Designing a nanobody against ribosomal protein bS6

The surface this nanobody comes to cover is a face of beta strands, together with a neighbouring loop and one spot on a helix. It belongs to the small ribosomal subunit protein bS6 from Verrucomicrobiota.

The target sequence, which may be one domain of the protein, is: MNKKYQTTFILDTRGYNEPVETLVEKLKGVIESAGCQIEACENLGQKTFARATDRNFPAGIYVKFDYEGPANSASIIREKLRLDRTVDRFIVIAK

The starting nanobody is: DVQLVESGGGLVQPGGSLRLSCAASESIVRRYDWAWYRQGPGEQRELVAVILLGDNLIYADSVKGRFTISRDNAKNMVYLLMSNLRPEDTAVYYCNRLYAEPWGQGTQVTVSS

Modelled complex:
């Protein structure tokens, strides 16, 4: 039985030479490859961290997806992105 | 290992408020992302609120506008202020560093319908 998820990606685009939309399309592909159906995608833009923990990374680009998928989709997505340096972190919330 | 003690739960009427507290055994609150989770009867534990190291906040849609996560680095405490509580919020609430183990005992919140 599929569940609905909200996932927020925080992207590190320092040294990334392509448009951010290319990263967004990659993330869509990763989510879909985990068996998910995307319902919404929102680029929330660049947000400064209120208290930066890395002085060379004071802000990230936030992208929020709403999607429906199987219970194991979060672990599949984490594995596919494990070595991806453009994804600083992401937060998965089941609805 | 870090030990976590949740407190502040109780029985409350719908529309009521509670403030949950999380004490860590070590001075680590300022160094990690923190989250509150909840687990209802027969359900999987679910993430409801996150406070990131940069103090940016992320909430589950089901609690957005009603719950507020915060931390006090000087007291080494994480908090969850819950308002306008609903019967669906009934669960054991747990705090932890985001995606970390082990878990504390949690604190029971019961919203009587």
């Amino acid at each position: 039985m599929n569940k609905k998820y909200q996932t927020t990606f925080i992207l590190d685009t320092r040294g990334y030479n392509e448009p951010v939309e290319t990263l967004v399309e990659k993330l869509k592909g990763v989510i879909e490859s985990a068996g998910c159906q995307i319902e919404a995608c929102e680029n929330l833009g660049q947000k400064t961290f209120a208290r930066a923990t890395d002085r060379n990374f004071p802000a990230g680009i936030y992208v929020k997806f709403d999607y429906e998928g199987p219970a194991n989709s979060a672990s599949i997505i984490r594995e596919k992105l494990r070595l991806d340096r453009t994804v600083d972190r992401f937060i998965v919330i089941a609805k | 290992d870090v030990q976590l003690v949740e407190s502040g739960g109780g029985l409350v009427q719908p529309g009521g408020s509670l403030r949950l507290s999380c004490a860590a055994s070590e001075s680590i609150v300022r160094r990690y992302d923190w989250a509150w989770y909840r687990q209802g009867p027969g359900e999987q534990r679910e993430l409801v609120a996150v406070i990131l190291l940069g103090d940016n906040l992320i909430y589950a849609d089901s609690v957005k506008g009603r719950f507020t996560i915060s931390r006090d680095n000087a007291k080494n405490m994480v908090y969850l202020l819950m308002s306008n509580l609903r019967p669906e919020d009934t669960a054991v609430y747990y705090c932890n560093r985001l995606y970390a183990e082990p878990w504390g005992q949690g604190t029971q919140v019961t919203v009587s319908s």

Every structure here is a prediction, and every binding outcome is computed from one rather than measured. Numbering runs sequentially along each chain and follows no antibody scheme. Mutations are always in the binder, and each design is made from and compared with the best so far, called the parent. The first parent is the starting nanobody, which has no reliable placement on the target.

What happens with R31→K in CDR1, L52→D in CDR2 and Y99→D in CDR3? The design ranks worse, and the start remains the parent. The mutations exchange one basic side chain for another and add two acids. Neither design settles on the target, so there are no contacts to explain the difference.

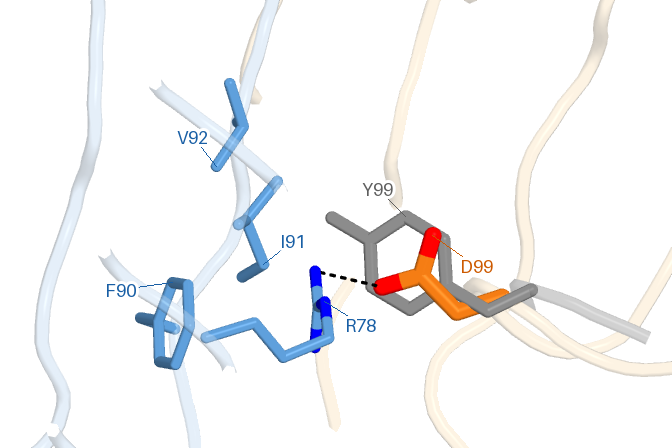
Y99→D is shown near target R78, F90, I91 and V92, with the old side chain gray, the new one orange and target residues blue. Only one of the repeated predictions is pictured each time, with dashes for its possible hydrogen bonds; only those that persist from model to model count as bonds in the text.

How does CDR2 respond to L53→Y, G54→F and N56→L? This design is predicted to bind more weakly and is set aside. Two aromatic rings and a leucine make the loop bulkier and more hydrophobic, but the binder's position is still uncertain, and so is the cause.

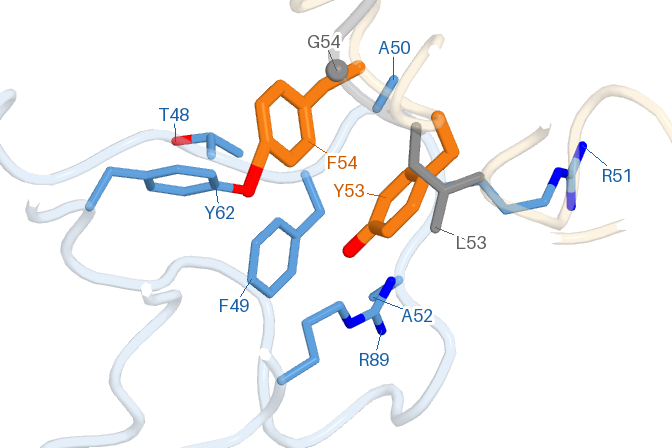
G54→F and L53→Y are shown near target T48 to A52, Y62 and R89, with the old binder laid onto the new pose.

What comes of N56→L in CDR2 with L98→Y and Y99→D in CDR3? The modelled interface improves, and this design becomes the parent. The binder now takes a definite position, with its L56 against target Y62. Binder Y98 hydrogen-bonds to R78 on the target's helix, rests on target I91 and hydrogen-bonds to the backbone of target V92. Next to it, binder D99 forms a salt bridge with the same arginine.

Tyrosine seems suited to a place where a hydrophobic strand residue lies beside polar groups, since it offers both a ring and a hydroxyl. The three mutations arrive together, however, so none can claim the gain alone.

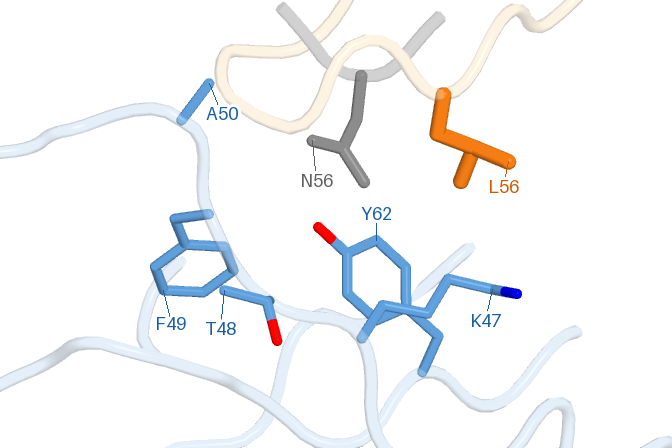
N56→L is shown with target K47 to A50 and Y62.

What does D33→Q in CDR1 do? It is predicted to be very harmful and is dropped. In the parent, D33 lies against R89 on a target strand and forms a salt bridge with it. Glutamine can hydrogen-bond but has no charge, and the mutant loses its defined position. This suggests that the charge pair helps anchor the binder.

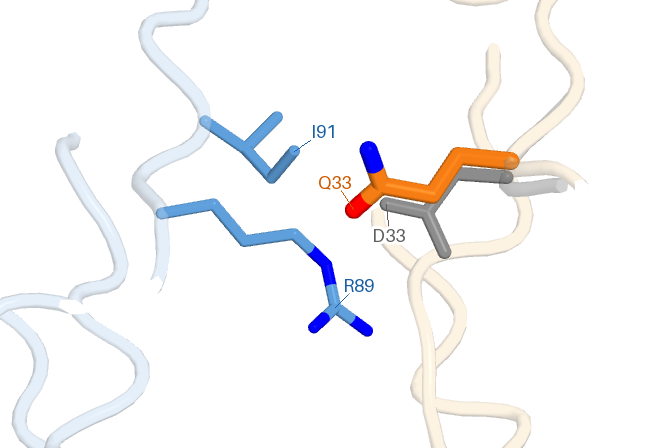
D33→Q is overlaid on the parent's pose beside target R89 and I91.

How do G54→E, Y98→R and D99→G fare together? They rank far worse than the parent, which stays. Binder G54 only grazes target T48, F49 and A50, whereas Y98 and D99 both hold target R78. The mutant has no dependable placement. Removing the acid and putting a positive charge near the target's arginine is a plausible cause, though the glutamate may contribute.

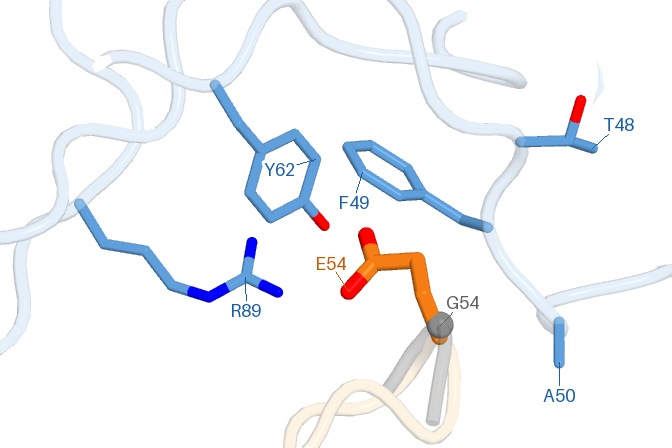
G54→E is overlaid on the parent's pose near target T48 to A50, Y62 and R89.

What is the effect of D33→S? The design is predicted to bind much more weakly and is not kept. Serine is short and neutral, so it cannot replace the salt bridge to target R89, and the binder again fails to settle. Two neutral polar residues of different lengths now give the same result, which points to a need for the negative charge.

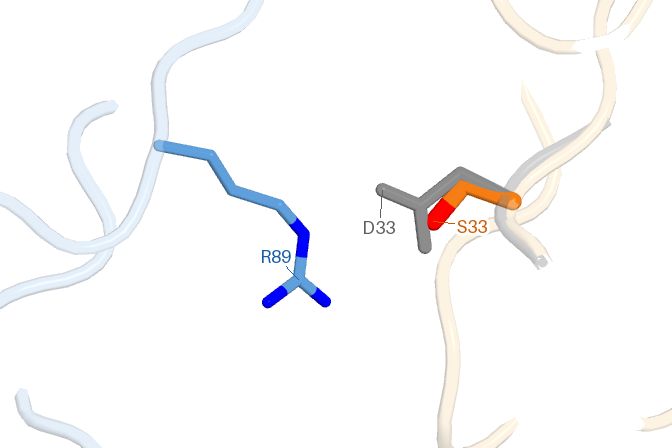
D33→S is overlaid on the parent's pose beside target R89.

What follows from G54→S, L56→P and Y98→M? The modelled interface deteriorates sharply, and the parent stands. The mutations remove the leucine that lies on target Y62 and the tyrosine that links target R78, I91 and V92, and no clear binding position remains. Methionine lacks a hydroxyl and proline restricts the backbone, but their effects cannot be separated from the serine's.

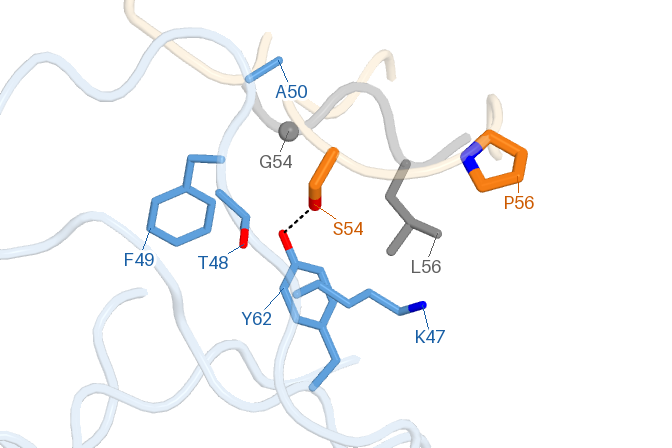
G54→S and L56→P are shown with target K47 to A50 and Y62.

Where do L53→H, L56→R and Y59→F leave the design? It ranks far worse and is discarded. In the parent, L53 brushes target A50, R51 and R89, Y59 just reaches target I93, and L56 sits against target Y62. The mutant cannot be placed with confidence. Trading two leucines for polar or basic residues may suit this arginine-bearing surface poorly.

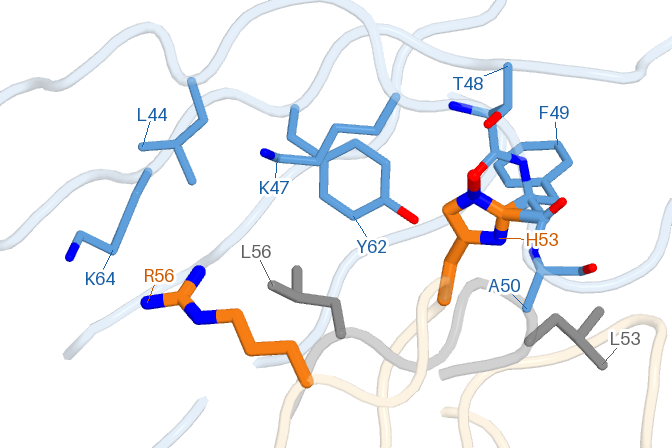
L53→H and L56→R are shown with target L44, K47 to A50, Y62 and K64.

What about D33→K, G54→K and Y59→S? The set is predicted to be strongly harmful, so the parent is unchanged. Binder G54 and Y59 make only glancing contacts, but D33 is paired with target R89, and a lysine there would put like charges together. That probably contributes to the loss of a defined pose, in line with the single mutations at this position.

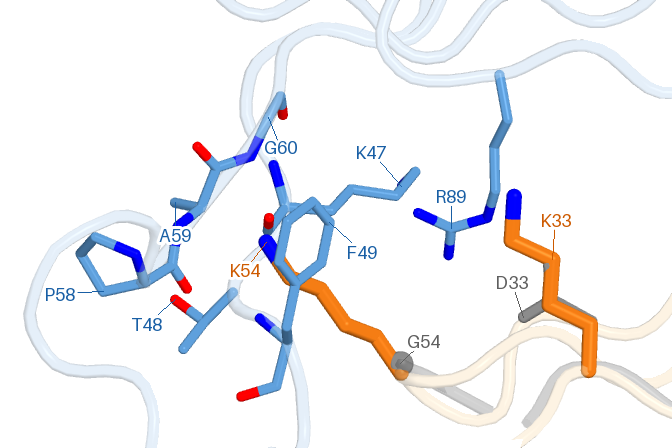
D33→K and G54→K are overlaid on the parent's pose near target K47 to F49, P58 to G60 and R89.

What do R30→S and R31→K in CDR1 do alongside L52→D? The design is predicted to bind much more tightly and becomes the parent. Neither of the old arginines has a lasting contact, whereas S30 rests against target R51 and K31 lightly touches target T53. Binder position 52 gives up packing against target I91: the aspartate lies on target Y62, hydrogen-bonds to it and forms a second salt bridge to target R89. Nearby, binder L53 now presses on target F49 and R89, and the backbone of binder G54 hydrogen-bonds to target Y62.

A less positive binder plausibly suits this basic patch, although no single mutation is isolated. R31→K and L52→D also appear in the first design, which ranks worse than the start, so their value seems to depend on the surrounding sequence.

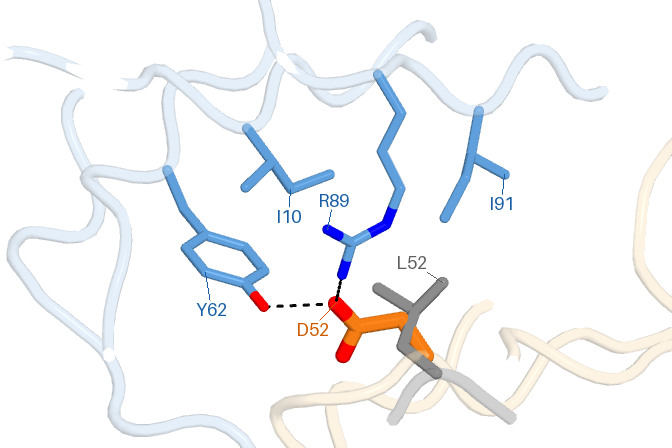
L52→D is shown among target I10, Y62, R89 and I91.

How does the binder take D52→H, G54→I and D99→S? It ranks far worse, and none of the three is kept. The parent's D52 and D99 pair with target R89 and R78 respectively, and its G54 backbone bonds to target Y62. With both acids gone and a branched side chain replacing the glycine, the binder finds no reliable position. Any of these changes could be responsible.

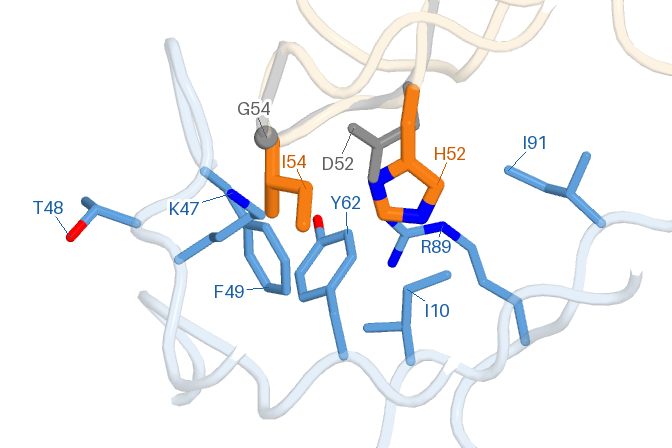
D52→H and G54→I are overlaid on the parent's pose near target F49, Y62, R89 and I91.

What does A100→E in CDR3 change? It is predicted to be harmless, ranking about the same, and the parent keeps its alanine. Neither residue makes a steady contact with the target. Extra negative charge appears to bring little when it has no partner.

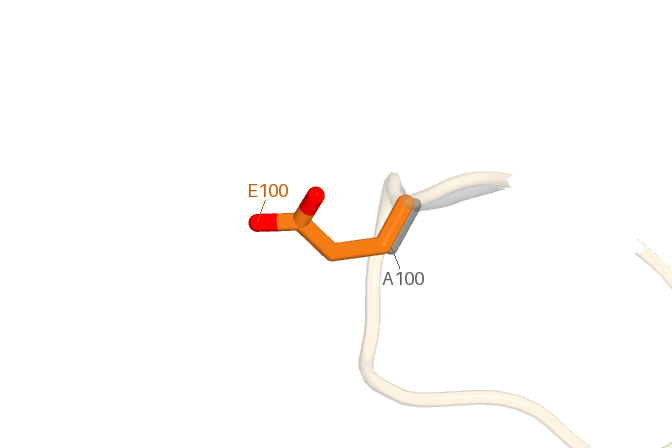
A100→E is shown with no target residue close enough to draw.

How does D55→Y in CDR2 turn out? The modelled interface deteriorates, and the aspartate stays. Binder D55 only skims A50 in the target's loop. The tyrosine lies more fully against that alanine, but binder S30 loses its contact with target R51. A local gain in packing may therefore cost a better fit elsewhere along the same target loop.

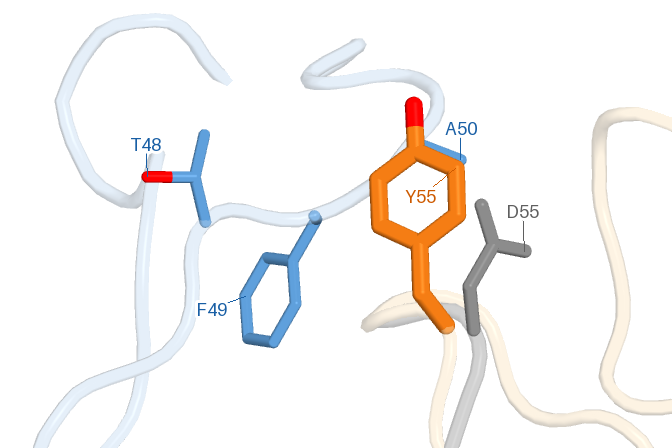
D55→Y is shown beside target T48, F49 and A50.

What results from D33→W, G54→N and D55→W? The design is predicted to bind far more weakly and is rejected. In the parent, these positions supply a salt bridge to target R89, a backbone hydrogen bond to target Y62 and a light touch on target A50. The mutant has no settled pose. Losing the acid at binder position 33 is again a likely factor, and two tryptophans may also crowd the site.

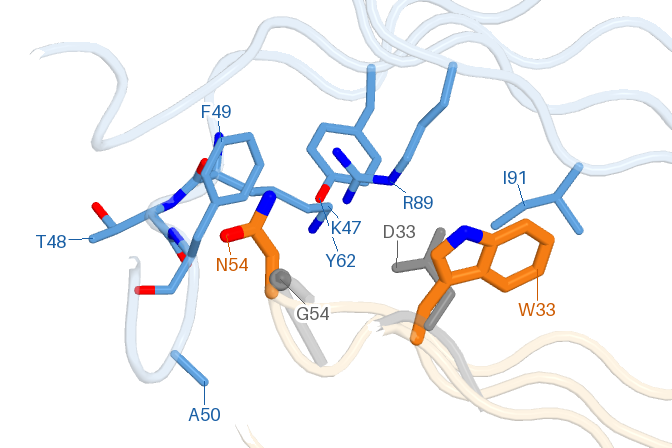
D33→W and G54→N are overlaid on the parent's pose near target K47 to A50, Y62, R89 and I91.

What does G54→S do by itself? It is predicted to be helpful and is carried into a new parent. Glycine reaches target Y62 through its backbone. Serine also hydrogen-bonds to that tyrosine and adds packing against target K47 and F49. Elsewhere, binder A60 gains contact with target I93, while binder L56 loses contact with target T8.

A small polar side chain seems to fill the available space without crowding it. The same mutation is part of an earlier design that ranks far worse, made on another parent with L56→P and Y98→M, so a group's result need not apply to each member.

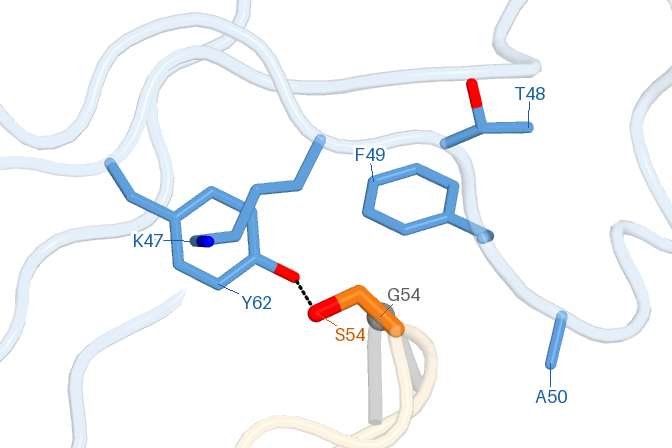
G54→S is shown with target K47 to A50 and Y62.

How do D52→S, Y59→H and Y98→D compare with the parent? They rank far worse and are left behind. Binder S52 still touches and hydrogen-bonds to target Y62 but has no salt bridge to target R89. Binder H59, like the tyrosine before it, hardly reaches target I93. Binder D98 keeps none of its predecessor's contacts, and D99 loses its salt bridge to target R78.

Binder S54 gains hydrogen bonds to the backbone of target K47 and T48, plus packing against target Y62. These apparently cannot make up for the losses around both arginines.

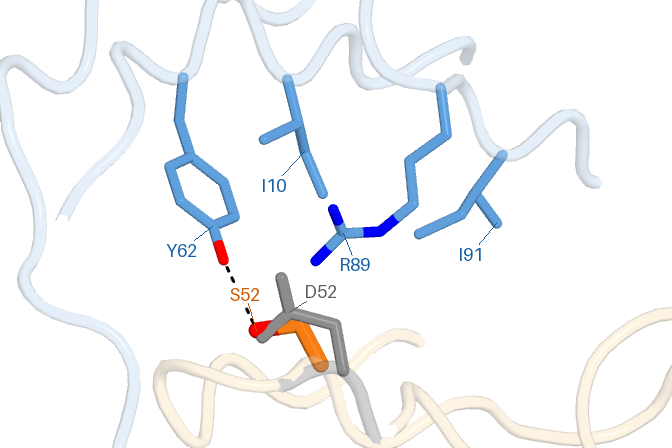
D52→S is shown among target I10, Y62, R89 and I91.

What happens with S54→G, L57→P and D99→N? The modelled interface deteriorates greatly, and the parent is retained. Glycine returns to a backbone hydrogen bond with target Y62 and gives up the packing on target K47 and F49. Asparagine resembles aspartate in shape but is neutral, and the salt bridge to target R78 dwindles to a faint contact. Both losses probably matter. Binder position 57 has no steady contact either way, though proline could strain the backbone.

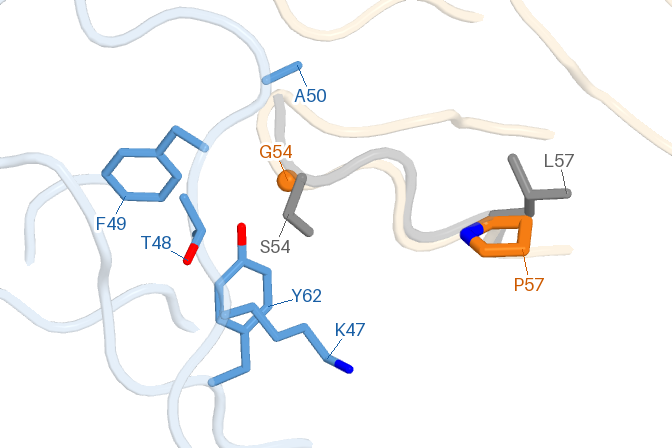
S54→G and L57→P are shown with target K47 to A50 and Y62.

What does Y98→L, a return to the starting residue, do? The design is predicted to bind more weakly, so tyrosine stays. Leucine still rests on target I91, but the hydrogen bonds to target R78 and the V92 backbone disappear. This single mutation suggests that hydrophobic packing is only part of the tyrosine's contribution.

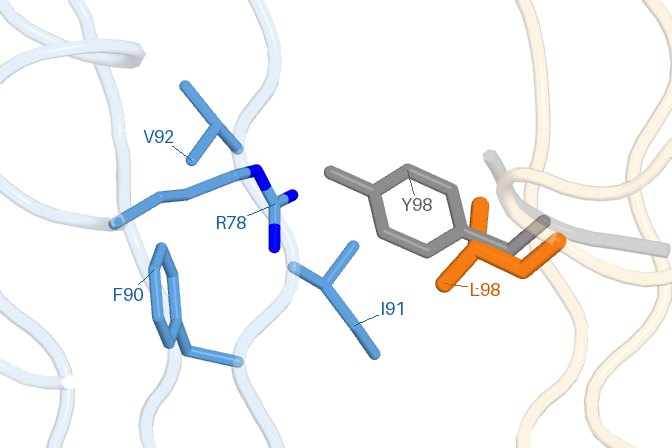
Y98→L is shown beside target R78, F90, I91 and V92.

How does Y98→I fare? It ranks worse than the parent and is not adopted. Isoleucine makes neither hydrogen bond and does not hold steady contact even with target I91. Its branch close to the backbone may make that residue harder to reach than it is for leucine.

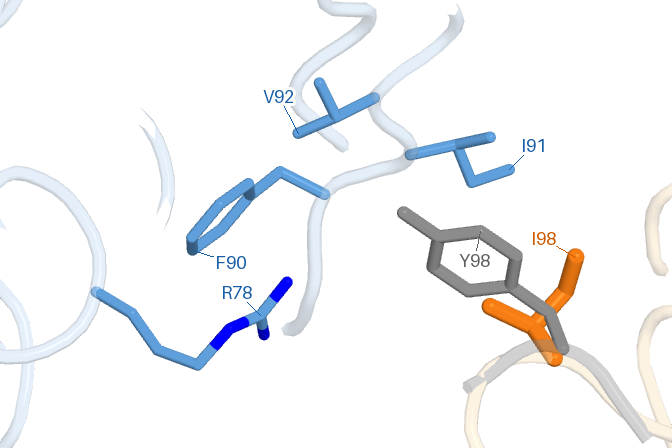
Y98→I is shown beside target R78, F90, I91 and V92.

The best design overall is the one made by G54→S alone. It carries R30→S, R31→K, L52→D, G54→S, N56→L, L98→Y and Y99→D, ranks far better than the start and has a confidently predicted interface.

Its sequence is: DVQLVESGGGLVQPGGSLRLSCAASESIVSKYDWAWYRQGPGEQRELVAVIDLSDLLIYADSVKGRFTISRDNAKNMVYLLMSNLRPEDTAVYYCNRYDAEPWGQGTQVTVSS

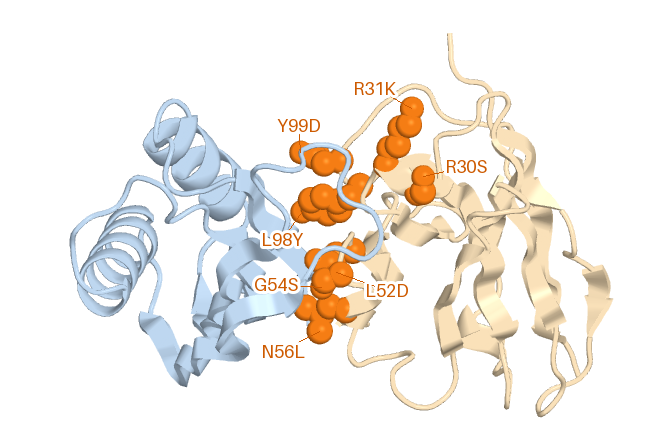
The whole final complex is shown with the target pale blue, the binder pale orange and the side chains that differ from the start as orange spheres.

The predictions favor a binder that meets two target arginines with well-placed acids: D33 and D52 at target R89, and D99 at target R78. The case for D33 rests on single mutations, while the other two are inferred from contacts and grouped changes. Single mutations also favor tyrosine at binder position 98, where it combines packing with hydrogen bonds, and a small, polar serine at position 54, beside target K47, F49 and Y62.

Around these, the model places hydrophobic side chains: binder L53 on target F49 and R89, binder L56 on target Y62, and binder L47, V50, I58 and A60 over the target's I91 and I93. At the edges, binder S30, K31 and D61 meet target R51, T53 and K95 respectively.

The predictions disfavor neutralizing binder D33, replacing Y98 with leucine or isoleucine, and putting a bulky tyrosine at position 55. Less directly, they argue against removing the other paired acids, adding positive charge near the target's arginines and introducing proline into CDR2. They give no reward to an added acid that has nothing to pair with.